A binder for this site on a Bacteroidota RelE/ParE family toxin, part of a type II toxin-antitoxin system, faces a mixed surface. Aromatic and aliphatic side chains lie among histidines and charged groups, so covering the greasy parts risks cutting polar ones off from water.

Target sequence: MKVKIHPKALATIDAISDFVESKNTKGSGRRYAMRFKATILKLAIPNIDYPVCHHPTLAQFKYSCSHFNDWVIVFKVNQNKELVVYEIIHASLLG

Starting antibody Fv: VH: EVQLVQSGAEVKKPGSSVKVSCKASGGTDSSYAISWVRQAPGQGLEWMGGILFISGATNYAQKFQGRVTITADESTSTAYMELSSLRSEDTAVYYCARGDLTGSPFVSWGQGTLVTVSS VL: NFMLTQPHSVSESPGKTVTISCTRSSGSIGSFYVYWYQQRPGSAPTTVIYRYDERPSGVPDRFSGSIDSSSNSASLTISGLKTEDEADYYCQSFDSSLSSNVFGGGTKLTVL

All structures and outcomes here come from computation, and none from experiment. Residues are numbered sequentially along each chain. Antibody residues are marked heavy or light, and each variant is compared with the baseline, the best design so far.

## Heavy position 50

Does heavy G50I strengthen or weaken the complex? It is predicted to weaken it greatly. Heavy Gly50, in CDR-H2, only grazes target Phe61, and with isoleucine the complex cannot be modelled reliably. There may be no room for a branched side chain here.

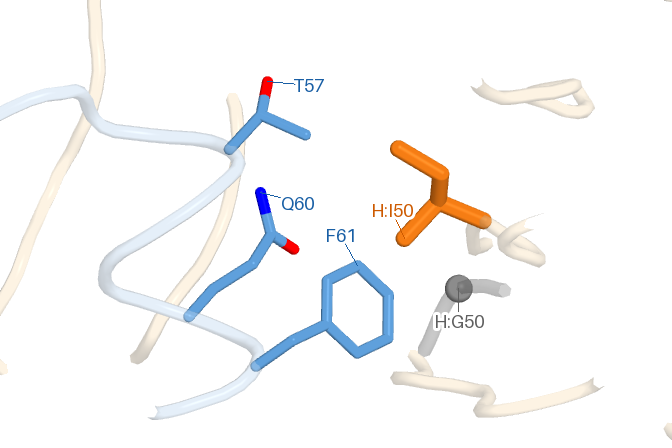
Heavy G50I near target Thr57, Gln60 and Phe61, with the old residue gray, the new one orange and the target's residues blue. Each close-up shows one of several predicted models, with close polar atoms joined by dashes; the discussion ignores those that don't recur across predictions.

## Heavy 101 and light 99

Is the binder improved by heavy L101F + light S99W? It appears not; predicted binding worsens sharply. Heavy Leu101, in CDR-H3, rests against target Leu58 and Glu87 and shares a backbone hydrogen bond with target Gly95. Light Ser99, in CDR-L3, brushes target Gln60 and Lys62. The variant has no dependable pose, and either new aromatic group could be crowding the interface.

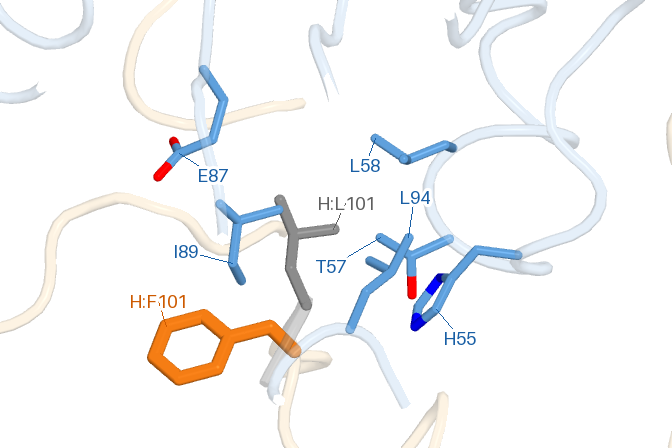
Heavy L101F, laid onto the earlier pose, near target Leu58, Glu87 and Ile89.

## Heavy position 35

Does heavy S35T make the antibody bind better? No, predicted binding stays about the same. Serine and threonine at this CDR-H1 position both scarcely reach target Gln60, so the added methyl seems to have little to do. Serine stays.

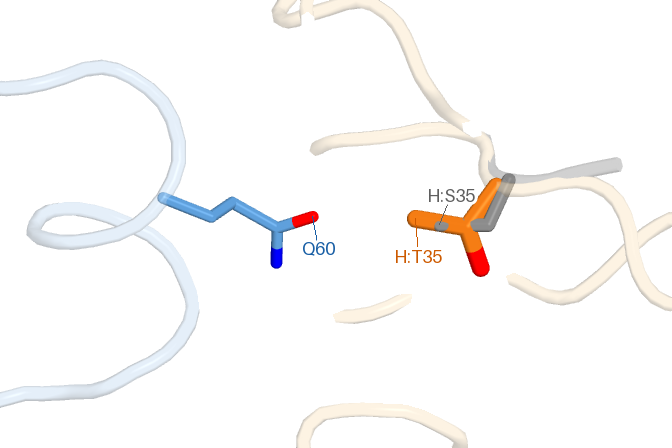
Heavy S35T beside target Gln60.

## Heavy position 101

Does heavy L101Y strengthen or weaken the complex? It weakens it in the model. Leucine's fit against target Leu58 and Glu87 gives way to an uncertain pose. Together with the phenylalanine variant, this suggests that the spot suits an aliphatic side chain better than a large, flat ring.

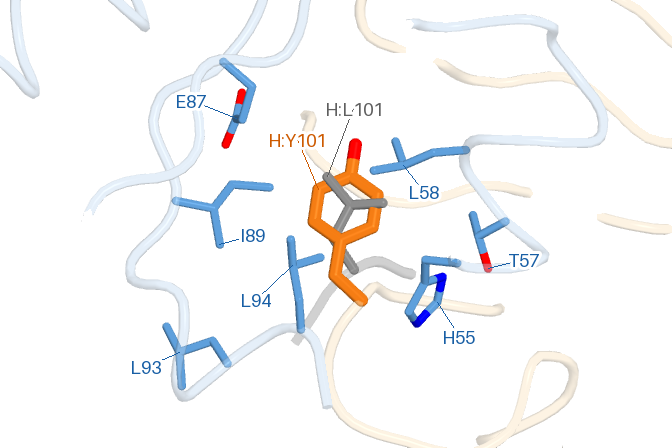
Heavy L101Y among target Leu58, Glu87, Ile89 and Leu93.

## Heavy position 52

Is the binder improved by heavy L52M? It appears so; predicted binding rises. Both side chains at this CDR-H2 position lie against target Phe61 and Tyr63, but flexible methionine, with its polarizable sulfur, may fit the rings better. Elsewhere, heavy Thr102 now meets target Leu93, light Phe94 meets target Pro56, and light Ser99 hydrogen-bonds to target Lys62. This variant becomes the baseline.

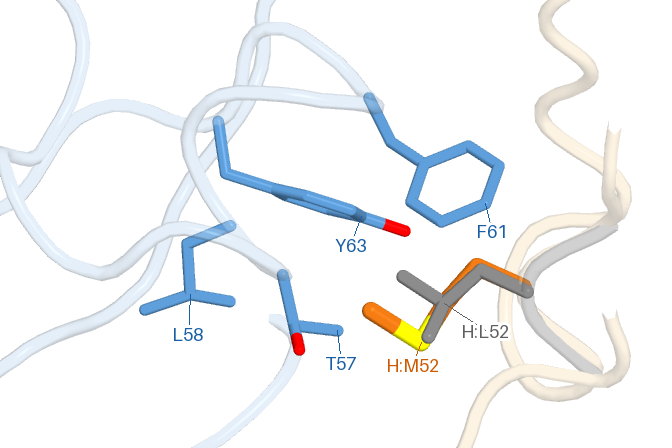
Heavy L52M beside target Phe61 and Tyr63.

## Heavy positions 55 and 57

Does heavy S55D+A57S make the antibody bind better? Yes, computed binding goes up. In CDR-H2, heavy Asp55 keeps serine's hydrogen bond to target Tyr63 and its contact with target Tyr86, adding packing against Tyr63 and a salt bridge to target Lys76. Heavy Ser57 touches target Phe61, as alanine does, and also hydrogen-bonds to Lys76. Engaging that lysine probably explains the gain, though neither mutation can be credited alone. Both are carried forward.

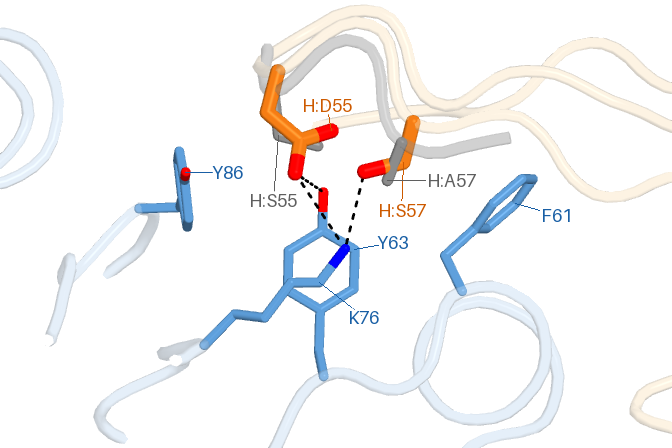
Heavy S55D+A57S with target Phe61, Tyr63, Lys76 and Tyr86.

## Serine at heavy 100

Does heavy D100S strengthen or weaken the complex? It is expected to weaken it. Either residue at this CDR-H3 position only skims target His55 and Thr57, so local contacts do not explain the result. Elsewhere, heavy Asp29 loses its backbone hydrogen bond to target Lys8.

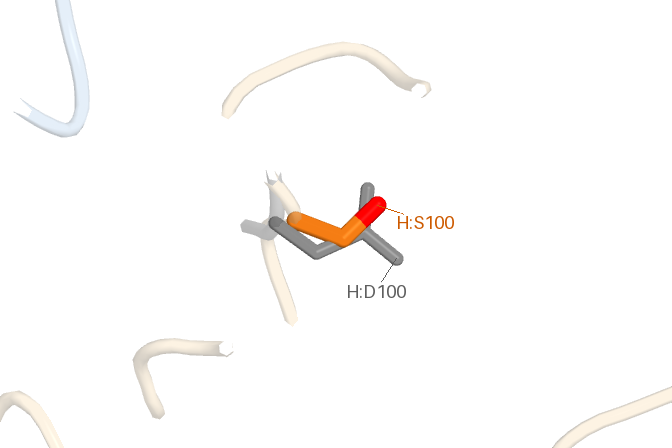
Heavy D100S, with no target residue close enough to draw.

## Histidine at heavy 100

Is the binder improved by heavy D100H? It appears not; modelled binding worsens. Histidine retains only the faint contact with target Thr57. Heavy Asp29 trades its backbone bond to target Lys8 for a salt bridge, heavy Ser31 bonds to that lysine, and heavy Thr102 reaches target Ile89. However, heavy Ser57 leaves target Phe61, and heavy Leu101 loses its backbone bond with target Gly95. Since both replacements fare worse, aspartate may help shape the loop.

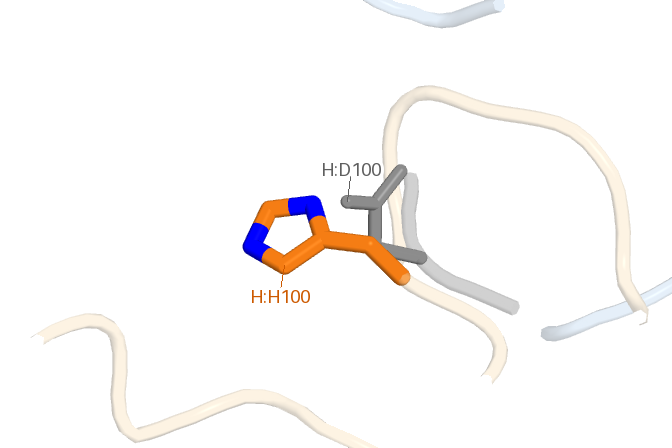
Heavy D100H, with no target residue near enough to show.

## Light position 31

Does light S31D make the antibody bind better? No, predicted binding is essentially unchanged. This CDR-L1 residue hydrogen-bonds to target His54 through its backbone, which either amino acid can supply. The baseline stands.

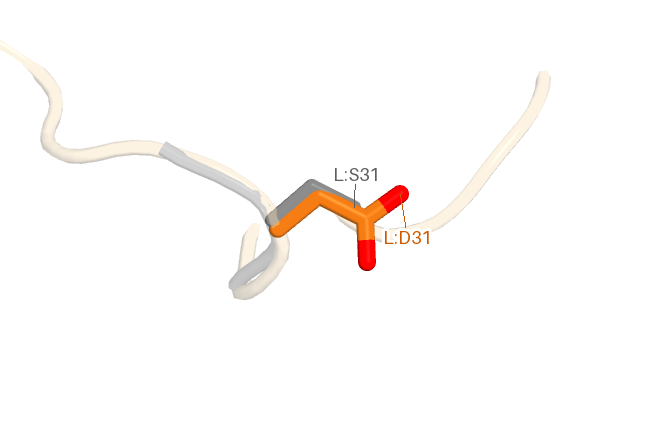
Light S31D, with the old binder laid onto the new pose and no target residue in drawing range.

## Light position 96

Does light S96Y strengthen or weaken the complex? It is predicted to strengthen it. Serine at this CDR-L3 position makes no lasting target contact, whereas tyrosine hydrogen-bonds to target His54, probably thanks to its reach. Light Ser31 gives up its bond to that histidine, but light Tyr33 now leans against it. Light Phe32 also meets target His55, and the heavy Asp100 backbone bonds to target Thr57. The mutation joins the baseline.

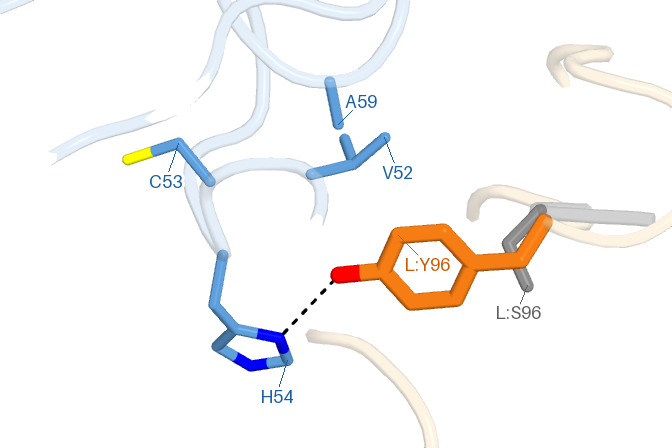
Light S96Y near target Val52, Cys53, His54 and Ala59.

## Leucine at heavy 52

Is the binder improved by heavy M52L? It appears not; predicted binding falls steeply. Leucine still contacts target Phe61 and Tyr63, but backbone hydrogen bonds from heavy Asp29 to target Lys8 and from heavy Ser31 to target Glu87 disappear. Methionine may seat the antibody in a way that also positions CDR-H1.

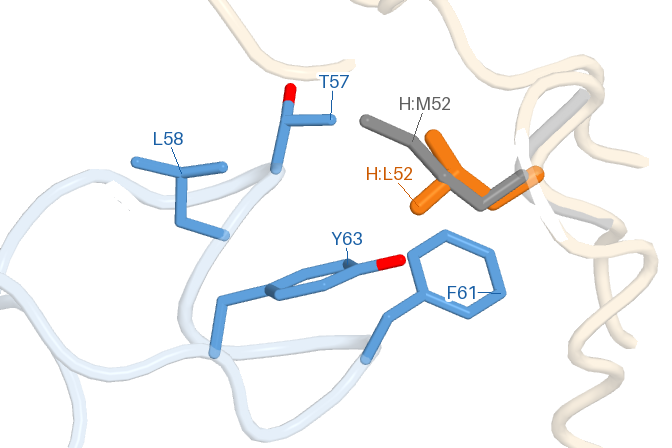
Heavy M52L beside target Leu58, Phe61 and Tyr63.

## Heavy positions 31 and 58

Does heavy S31N+T58I make the antibody bind better? No, it is expected to bind worse. Heavy Asn31 hydrogen-bonds to target Lys8 and Glu87 and lies against the latter, but lacks serine's backbone bond to it. Heavy position 58, in CDR-H2, hardly reaches target Phe61 either way. Heavy Ile54 also loses target His6, and heavy Leu101 loses Glu87. The larger asparagine may displace its neighbours, but the two mutations are not separated.

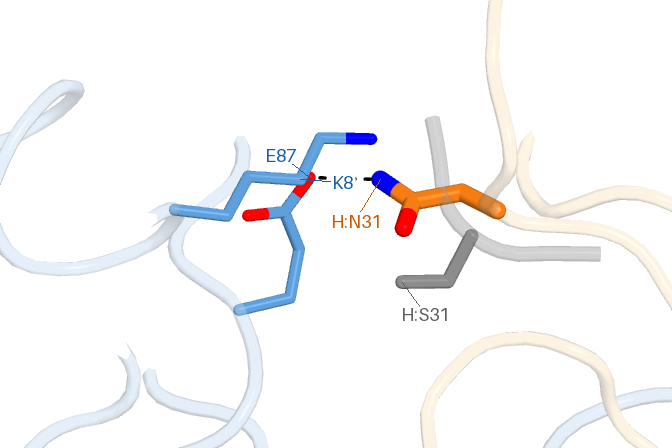
Heavy S31N with target Lys8 and Glu87.

## Heavy positions 102 and 105

Does heavy T102V+P105A strengthen or weaken the complex? The prediction is a much weaker complex. In CDR-H3, heavy Thr102 sits against target Leu93, whereas valine only brushes target Leu93 and Gly95. Heavy Ala105 keeps proline's contact with target Pro56, but heavy Ser31 loses its backbone bond to target Glu87. Removing either threonine's hydroxyl or proline's rigidity could alter the loop.

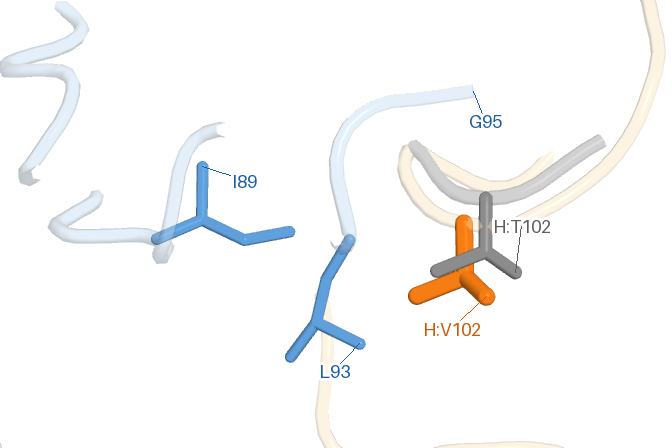
Heavy T102V near target Ile89, Leu93 and Gly95.

## Heavy position 105

Is the binder improved by heavy P105T? It appears not; computed binding worsens. Threonine still touches target Pro56, and heavy Ser35 gains a hydrogen bond to target Gln60, but light Phe32 loses target His55. Since both alanine and threonine preserve the local contact, proline's value may lie in restraining the backbone.

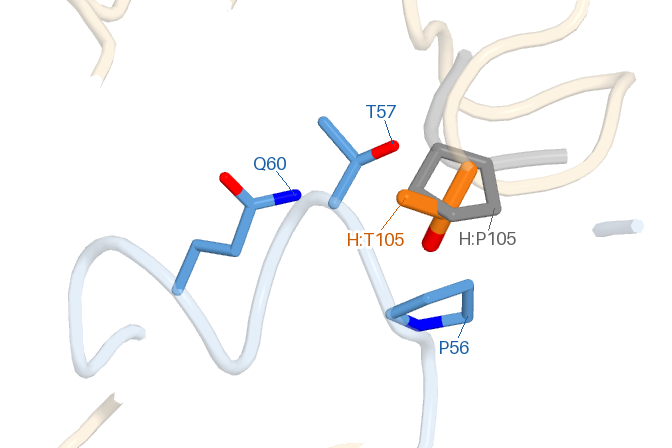
Heavy P105T near target Pro56, Thr57 and Gln60.

## Heavy positions 52 and 55

Does heavy M52L+D55S make the antibody bind better? No, it is predicted to bind far worse. Leucine still meets target Phe61 and Tyr63. Serine keeps the Tyr63 hydrogen bond and the contact with target Tyr86, but loses the Tyr63 packing and the salt bridge to target Lys76. Heavy Ser57 releases that lysine too, suggesting that aspartate helps hold it in place. Both CDR-H1 backbone bonds vanish again, although heavy Ser35 gains a bond to target Gln60. Because M52L alone is already very costly, the share due to D55S is unclear.

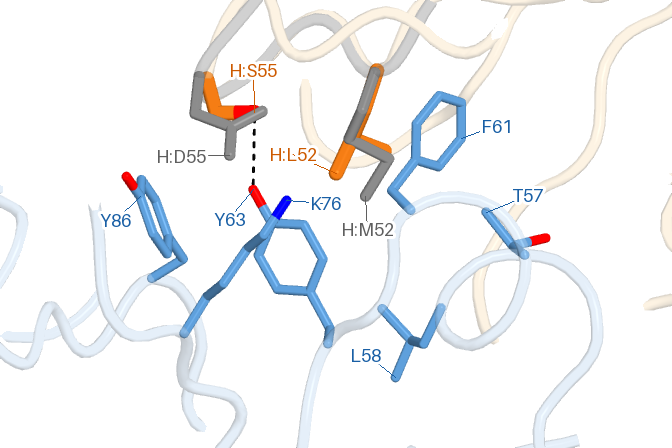
Heavy M52L+D55S with target Phe61, Tyr63, Lys76 and Tyr86.

## What the predictions favor

The best design carries heavy L52M+S55D+A57S and light S96Y. It is predicted to bind far better than the start, with a confidently modelled interface.

Its sequence: VH: EVQLVQSGAEVKKPGSSVKVSCKASGGTDSSYAISWVRQAPGQGLEWMGGIMFIDGSTNYAQKFQGRVTITADESTSTAYMELSSLRSEDTAVYYCARGDLTGSPFVSWGQGTLVTVSS VL: NFMLTQPHSVSESPGKTVTISCTRSSGSIGSFYVYWYQQRPGSAPTTVIYRYDERPSGVPDRFSGSIDSSSNSASLTISGLKTEDEADYYCQSFDYSLSSNVFGGGTKLTVL

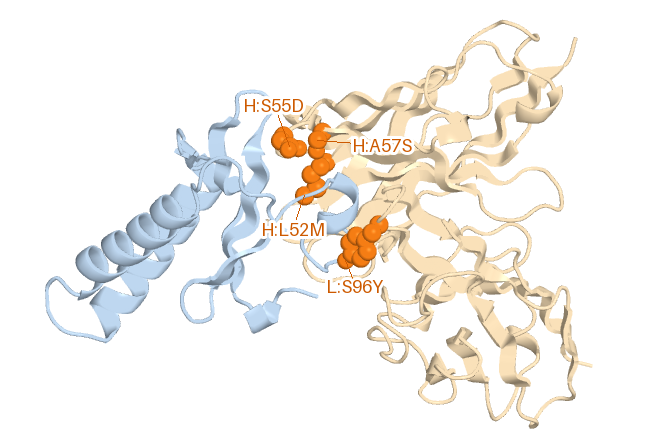
The whole final complex, with the target pale blue, the binder pale orange and the side chains that differ from the start as orange spheres.

The predictions favor flexible methionine at heavy 52 against target Phe61 and Tyr63, with aspartate at heavy 55 and serine at heavy 57 jointly engaging target Lys76. They also favor a long, hydrogen-bonding tyrosine at light 96 for target His54, aliphatic leucine at heavy 101 beside target Leu58, and probably a small serine at heavy 31 for target Glu87.

They disfavor bulk at heavy 50, aromatic rings at heavy 101 and leucine at heavy 52. They also argue against replacing heavy Asp100 or Pro105, whose modest direct contacts may understate their role in shaping CDR-H3.